# Fitting a nanobody to the acetolactate synthase small subunit

How do you bind a surface where charged and greasy side chains sit side by side? That was the problem posed by the small subunit of bacterial acetolactate synthase. At this site, an acidic loop led into a helix bearing both glutamates and nonpolar residues, next to strands carrying leucines, valine and basic side chains.

The target sequence was: MSPTLHENLRPNKAIIRDAKRPVLRLLVRNHPGVMSHVCGLFARRAFNMEAILCLPVEDGEKSVILLLVDEDERLEQVIRQLEKLEDVLDITQEEDGHEAFEAMAEYLAAR

The starting nanobody was: DVQLQASGGGSVQAGGSLRLSCVASQNISTQLFIGWYRQVPGSQRERVALIVFDVPRYAGSVEGRFTISRDNAKNSIYLQMNNLKPEDSAVYYCRASLADDYWGQGTQVTVSS

Structure prediction before any mutation:
């Protein structure tokens, strides 16, 4: 039996659960273009982002971004470059970030 | 600045139950990561239970025995621990996090045979 199109759209839980892929937590100013600058920094280095979550926080003047990124020796350099972006206020690695993406994946799988 | 105060630890025999409480000094309903963690001396801190997007998630070793919950009106986080085992003995810490990362001071749980 062939899988349906719905089955082919399921999130890849193995990638999401892979503890070797860190999750970065960024606090940013909620300005037009901030996500484009963050994504552009990764793209210019051919550094893939596997998943992205962006949520406005507090009064909406700031956002939190969670980035699931590939395991890569260049990560420290990328973090330093992200810190130089004017709208990026803070960056940390979130040890429980995979759980946020797993929760979303479970929601999508249940429809 | 948010402060978390953990309580409810104690000594109990194997098979017993305890209920941990964590009270925040301010509203934490907007925090994405709400959880309980534990640490045995000489080991890394490990996640026990987490609420993310209002969905509870558990470490495999405690699933079915522990229940995490929250009461936003009381700015409180709870961990109901049933069928306790000696392996559950640890200092338990609560956490609330999104923009900032807040941790409780810990509460000792000791489970004897």
């Amino acid at each position: 039996m062939s899988p349906t199109l719905h089955e082919n759209l399921r999130p890849n839980k193995a990638i999401i659960r892979d503890a070797k892929r860190p999750v970065l937590r960024l606090l940013v100013r909620n300005h037009p273009g901030v996500m484009s600058h963050v994504c552009g920094l990764f793209a210019r280095r051919a550094f893939n982002m596997e998943a992205i979550l962006c949520l406005p926080v507090e009064d909406g003047e700031k956002s939190v971004i969670l980035l699931l990124v590939d395991e890569d020796e260049r990560l420290e350099q990328v973090i330093r470059q992200l810190e130089k972006l004017e709208d990026v206020l803070d960056i940390t690695q979130e040890e429980d970030g995979h759980e946020a993406f797993e929760a979303m994946a479970e929601y999508l799988a249940a429809r | 600045d948010v402060q978390l105060q953990a309580s409810g630890g104690g000594s109990v025999q194997a098979g017993g139950s305890l209920r941990l409480s964590c009270v925040a000094s301010q509203n934490i309903s907007t925090q994405l990561f709400i959880g309980w963690y534990r640490q045995v001396p000489g080991s890394q801190r490990e996640r026990v239970a987490l609420i993310v997007f209002d969905v509870p998630r558990y470490a495999g070793s405690v699933e079915g025995r522990f229940t995490i919950s929250r009461d936003n009106a009381k700015n409180s986080i709870y961990l109901q621990m049933n069928n306790l085992k000696p392996e559950d003995s640890a200092v338990y810490y609560c956490r609330a996090s999104l923009a900032d990362d807040y941790w409780g001071q810990g509460t000792q749980v000791t489970v004897s045979s």

Residues are numbered sequentially along each chain, with no antibody numbering scheme. All structures were modeled, so every effect on binding is a prediction rather than a measurement. A script chose the edits, and each variant was built from and compared with the incumbent, the best design up to that point.

## 1. R57K

With R57K in CDR2, predicted binding was unchanged, and the starting design remained the incumbent. The arginine had formed salt bridges with the target's helical E99, E102 and E106. Lysine kept the latter two and packed against the target's E99, E102 and A103. Either long, positive side chain apparently served about equally well.

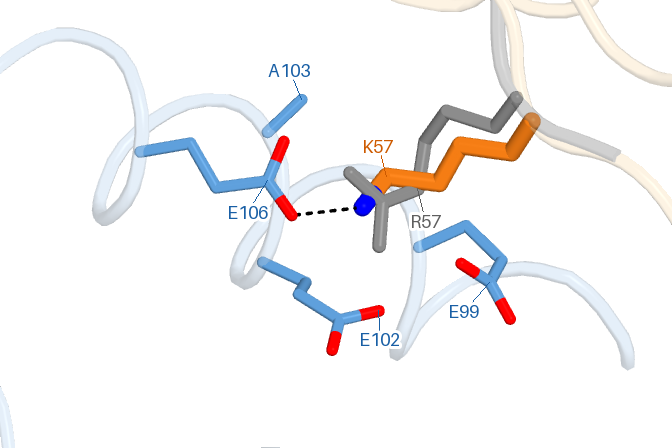
R57K is shown near target E99, E102, A103 and E106, with the old side chain gray, the new one orange and target residues blue. Dashes in these pictures mark polar contacts in a single prediction; the text counts only contacts that most of the models share.

## 2. T30N

The CDR1 edit T30N ranked about level with the incumbent and was not kept. Neither threonine nor asparagine made steady contact with the target, so this exchange of small polar groups probably had little to act on.

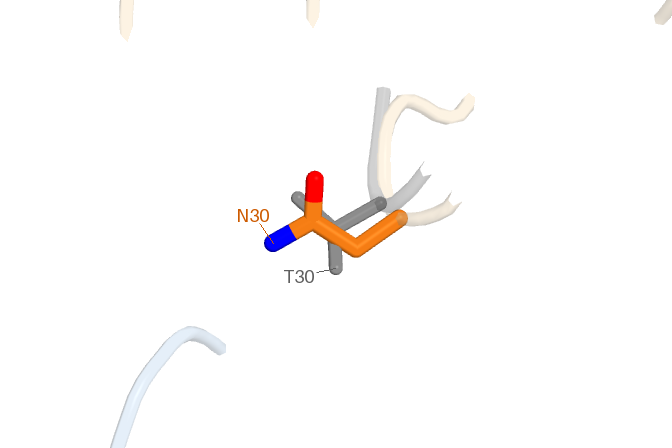
T30N is shown with no target residue close enough to be drawn.

## 3. L32D

L32D, also in CDR1, ranked lower and was dropped. The leucine had only grazed the target's L66, yet with aspartate the complex could not be modeled with confidence. So marginal a contact did not explain the loss; aspartate may have disturbed the binder's own loop.

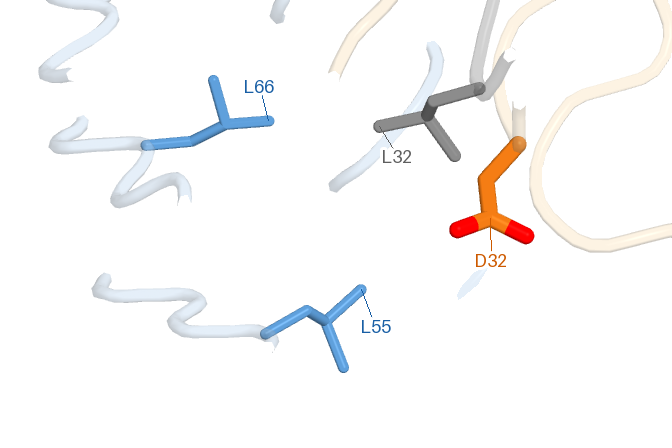
L32D is shown beside target L55 and L66.

## 4. R57F

R57F was predicted to improve binding, and it gave a new incumbent. Arginine's salt bridges to the target helix disappeared, while phenylalanine lay against the target's E99, E102 and A103. The binder's L50 also picked up packing on target D96, as its Y37 lost some.

Why would an acidic helix favor an uncharged ring? Glutamate has a hydrocarbon stem beneath its charge. Covering those stems may have been worth more than forming salt bridges in competition with water.

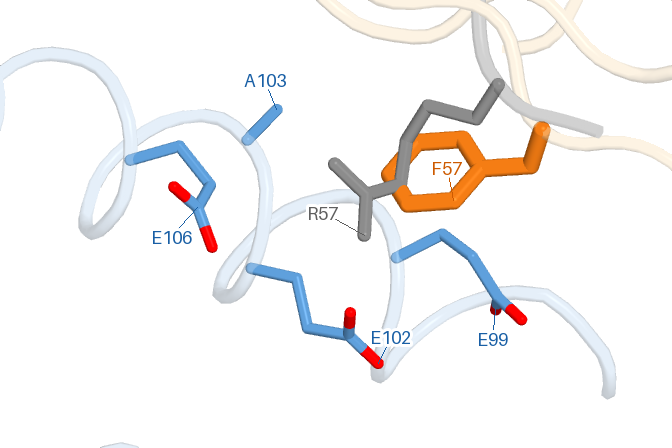
R57F is shown with target E99, E102, A103 and E106.

## 5. F33K, V52N and F57H

Predicted affinity fell sharply when F33K in CDR1 was combined with V52N and F57H in CDR2, and the incumbent stood. The binder's F33 had bridged the target's L66, E94, D96, G97 and A100, while V52 and F57 had covered the helix. No reliable complex emerged for the variant. Making all three side chains more polar probably broke up a shared hydrophobic surface, though no single edit could be blamed.

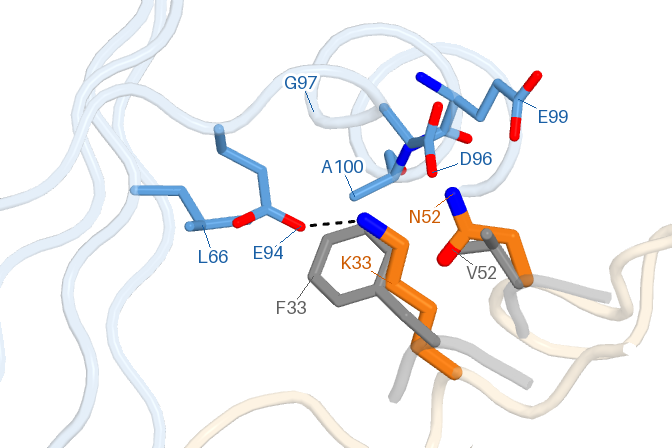
F33K and V52N are shown with target L66, E94, D96, G97, E99 and A100.

## 6. V55R, L98F and D100Y

V55R in CDR2, with L98F and D100Y in CDR3, ranked higher, and all three edits were carried forward. Like the valine before it, R55 packed on target A103, but it added salt bridges to E102 and E106. The binder's F98 kept a backbone hydrogen bond to target R25 and extended its packing from the target's V57 and V64 to L55. Tyrosine replaced an aspartate that had sat near the like charge of target E58, and it rested on target L27.

Each change made chemical sense, adding charge pairing or nonpolar cover, but their contributions could not be separated.

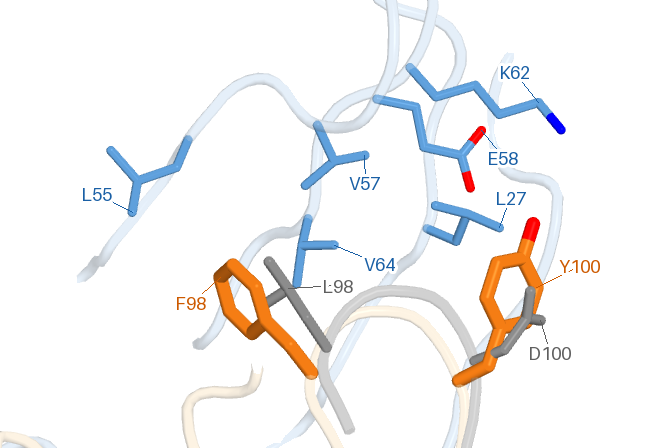
L98F and D100Y are shown with target L27, L55, V57, E58, K62 and V64.

## 7. L50T and F57W

The CDR2 pair L50T and F57W reduced predicted binding and was discarded. Leucine had packed on target D96 and E99, whereas threonine reached only D96. Tryptophan, despite its size, retained target E99 but lost E102. Thinner coverage of the helix was a plausible cause, and either edit might have been responsible.

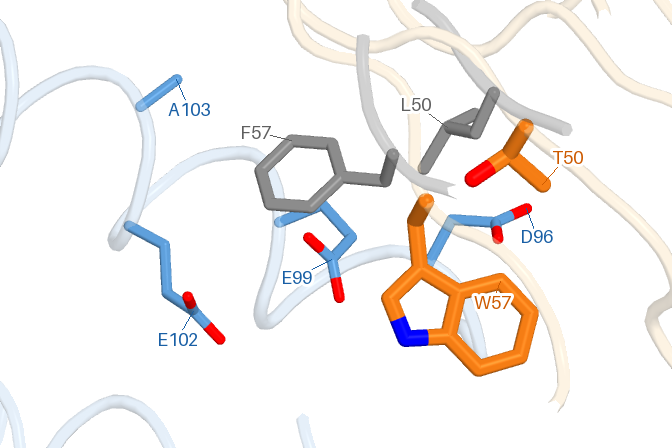
F57W and L50T are shown with target D96, E99, E102 and A103.

## 8. F33D and A99G

Pairing F33D with the CDR3 edit A99G ranked far worse, leaving the incumbent in place. The binder's F33 had packed on target E94, D96, G97 and A100, while its A99 had only brushed the strands. The variant's binding position was too uncertain to interpret. Putting a carboxylate in place of a ring beside two target acids was the likelier problem, although glycine could also have loosened CDR3.

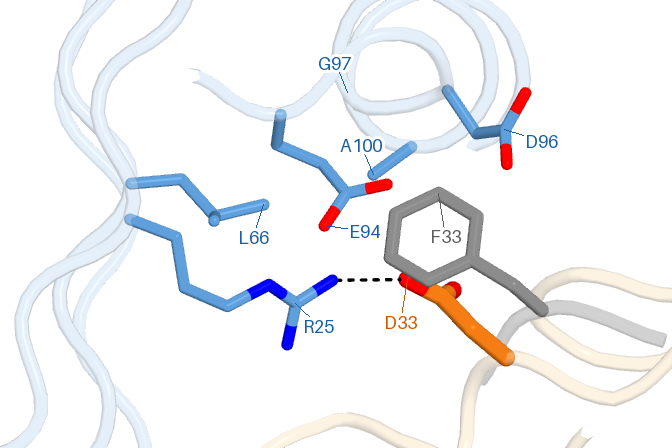
F33D is shown with target R25, L66, E94, D96, G97 and A100.

## 9. F57R

Predicted affinity fell with the reversal F57R, so phenylalanine stayed. Arginine packed on target E99 and E102 and restored the salt bridges to those residues and E106. Meanwhile, the binder's R55 lost its bridge to target E102, and its D101 lost one to target R25. The two arginines may have competed for the same glutamates. Still, phenylalanine had also ranked higher before R55 existed, suggesting that the ring suited this spot in its own right.

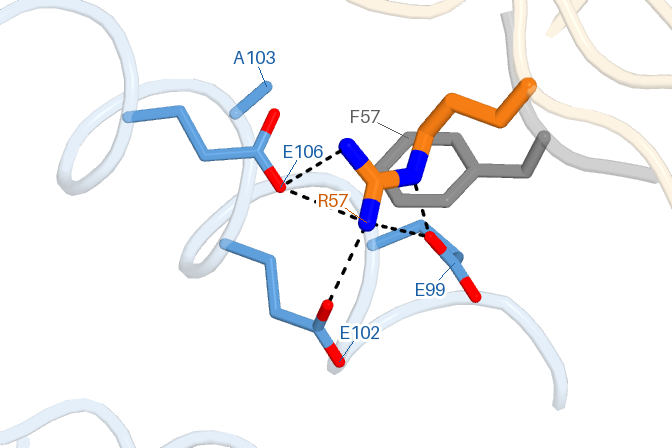
F57R is shown with target E99, E102, A103 and E106.

## 10. L32E and R95K

Predicted binding was improved by L32E together with R95K in CDR3, and this variant became the incumbent. E32 had no steady target contact. Lysine barely reached the target's acidic loop, giving up arginine's salt bridges to E94 and D96 but also its closeness to the positive R25. Elsewhere, the binder's R47 gained a hydrogen bond to the backbone of target E95, and its F53 gained packing on target L53, while R55 lost its bridge to target E106.

These mixed changes did not clearly explain the gain. They did show that an acid could be tolerated at binder position 32, despite the earlier aspartate result.

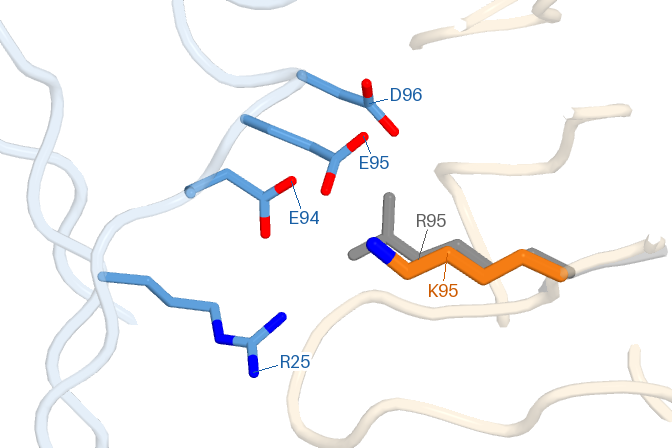
R95K is shown with target R25, E94, E95 and D96.

## 11. F53Y, R55K, S97N and D101E

A variant with F53Y and R55K in CDR2, plus S97N and D101E in CDR3, ranked much lower and was set aside. The binder's F53 had nestled among target L53, L55, A100, A103 and M104; tyrosine kept only L55. K55 lost packing on target E106, and E101 failed to keep the salt bridge to target R25. N97 did gain a hydrogen bond to target E94.

These edits looked conservative, but a hydroxyl is costly to bury among nonpolar groups. That made F53Y a reasonable suspect, though it was never tested alone.

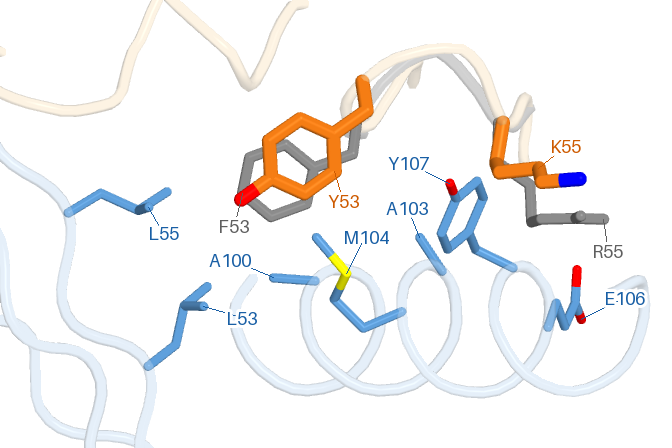
F53Y and R55K are shown with target L53, L55, A100, A103, M104, E106 and Y107.

## 12. V52A, R55G, F98L and Y100W

Together, V52A, R55G, F98L and Y100W were predicted to impair binding severely, and none was kept. In the incumbent, V52 and R55 had lain along the target helix, F98 on target V57 and V64, and Y100 on target L27. The variant could not be placed confidently. Shrinking three side chains probably removed support on both sides of the site, and the effect of the bulkier tryptophan remained unknown.

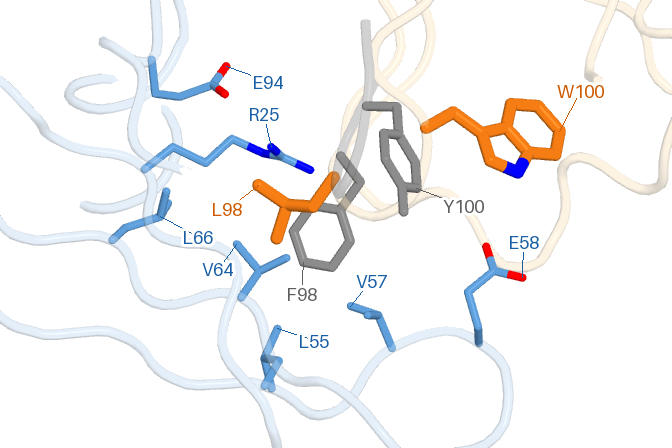
F98L and Y100W are shown with target R25, L55, V57, E58, V64, L66 and E94.

## 13. R55G, F57E and Y100D

R55G, F57E and Y100D brought a steep fall in predicted affinity, and the incumbent held. The original residues had packed on the target helix and on target L27, but the variant gave no trustworthy arrangement. Removing a positive charge and adding two negative ones likely created repulsion from this acidic surface, on top of the loss of two rings.

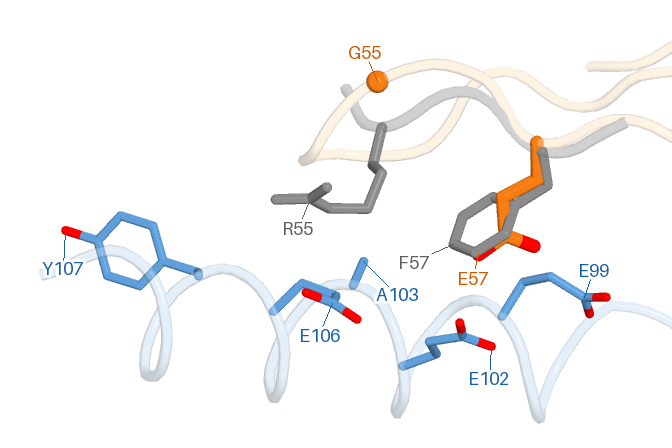
F57E and R55G are shown with target E99, E102, A103, E106 and Y107, with the variant laid onto the earlier design's pose.

## 14. R55I, F57R, K95R and F98L

The combination of R55I, F57R, K95R and F98L ranked far below the incumbent and was rejected. R57 again formed salt bridges along the target helix, and R95 paired with target E94. However, I55 lost packing on target E106, and L98 left target V57, contacting V64, L66 and R25 instead. The added salt bridges apparently did not compensate for the altered packing, in line with the earlier comparisons at binder position 57.

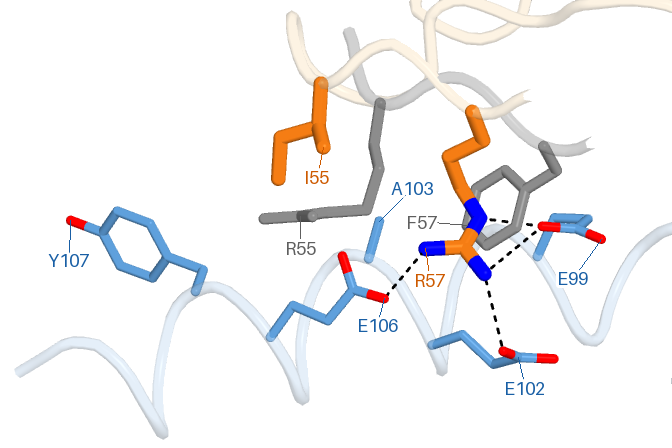
F57R and R55I are shown with target E99, E102, A103, E106 and Y107.

## 15. L50Y

L50Y alone reduced predicted binding, so leucine was retained. Tyrosine gained a hydrogen bond to target E99 but gave up packing on D96. Nearby, the binder's Y37 lost its hydrogen bond to target D96, and its F57 lost contact with target E102. The larger ring seemed to win one interaction by unsettling its neighbors.

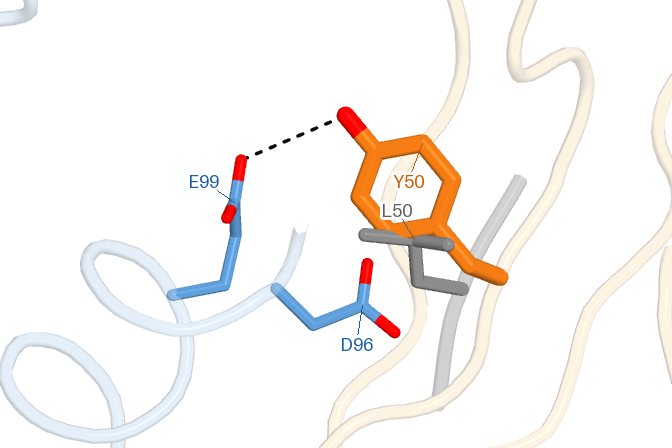
L50Y is shown with target D96 and E99.

## 16. L50S, V52I, F57T and F98Y

With L50S, V52I, F57T and F98Y, the design ranked far worse, and the incumbent was unchanged. Serine traded packing for a hydrogen bond to target D96, and threonine covered only E99 of the helix. I52 added contact with target D96, while Y98 preserved packing on target V57 and V64. The binder's R47 lost both its salt bridge to target D96 and its hydrogen bond to the E95 backbone. Weaker contact across the helix and acidic loop may together have accounted for the drop.

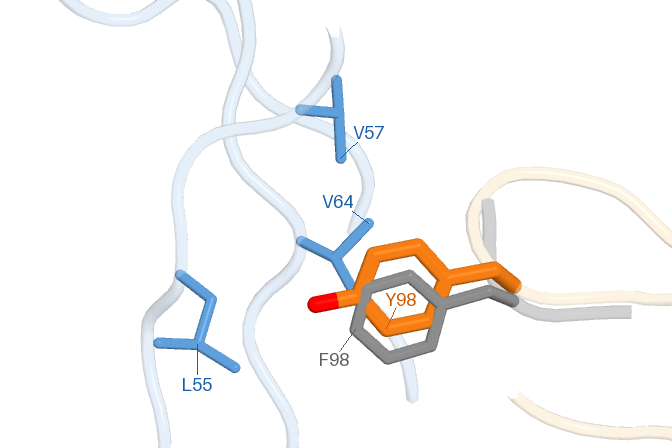
F98Y is shown with target L55, V57 and V64.

## 17. I34L, D54G, K95R and S97A

Predicted affinity rose with I34L in CDR1, D54G in CDR2, and K95R and S97A in CDR3, making this variant the incumbent. R95 recovered salt bridges to target E94 and D96, although it again sat near target R25. G54 just reached target Y107, neither L34 nor A97 made steady contact, and the binder's F33 regained target L66.

Removing an aspartate from a binder facing so many acids may have helped, as may changes in loop shape. Arginine could not take the credit alone, since the opposite edit had also appeared in a higher-ranking variant.

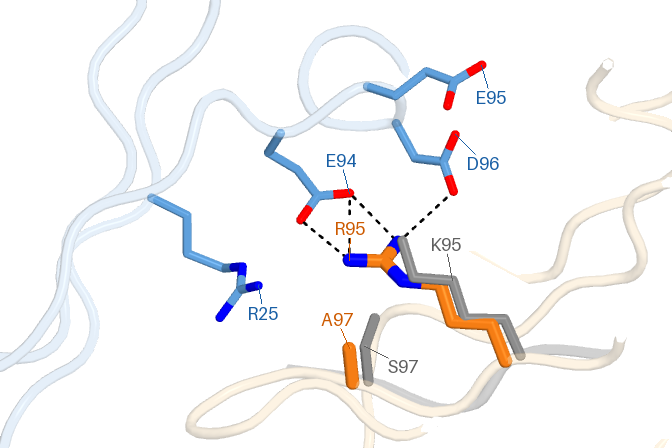
K95R and S97A are shown with target R25, E94, E95 and D96.

## What this target wants from a binder

That last variant was the best overall, ranking far higher than the start, with a confidently predicted interface. It differed from the start by L32E, I34L, D54G, V55R, R57F, S97A, L98F and D100Y.

The final sequence was: DVQLQASGGGSVQAGGSLRLSCVASQNISTQEFLGWYRQVPGSQRERVALIVFGRPFYAGSVEGRFTISRDNAKNSIYLQMNNLKPEDSAVYYCRAAFAYDYWGQGTQVTVSS

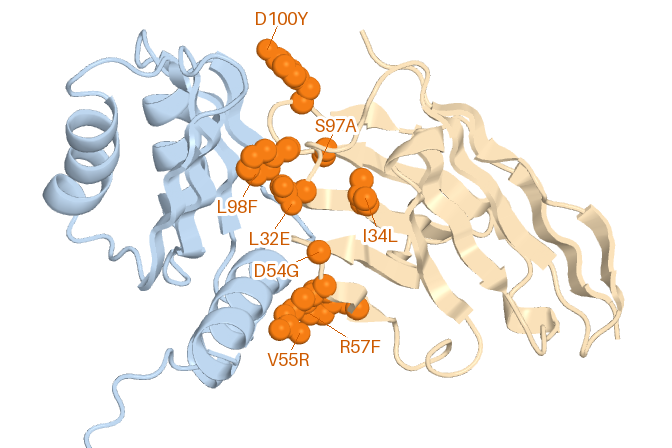
The final complex is shown with the target pale blue, the binder pale orange and side chains that differ from the start as orange spheres.

The predictions favored broad nonpolar packing supported by well-placed charges. On the binder, F33 and F53 covered the meeting of the target's strands and helix, around L66 and A100. The binder's aliphatic L50 and V52 lay along the helix with F57, the best-isolated case of a ring outranking salt bridges. In CDR3, aromatic F98 covered the target's L55, V57 and V64, while Y100 packed on target L27 and hydrogen-bonded to K62.

Polar binder residues completed the interface. Y37 hydrogen-bonded to target D96, R47 paired with target D96 and E99, and D101 paired with target R25. A basic residue suited binder position 95, with no clear verdict between arginine and lysine. The long R55 ended up packing on target A103, E106 and Y107 without a salt bridge.

The models argued against tyrosine at binder position 50 and arginine at 57. With less certainty, because the edits came in groups, they also disfavored making the packing residues smaller or more polar, and putting acids at binder positions 33, 57 or 100. Acidic as this site was, an extra salt bridge or hydrogen bond was not favored when it cost close packing.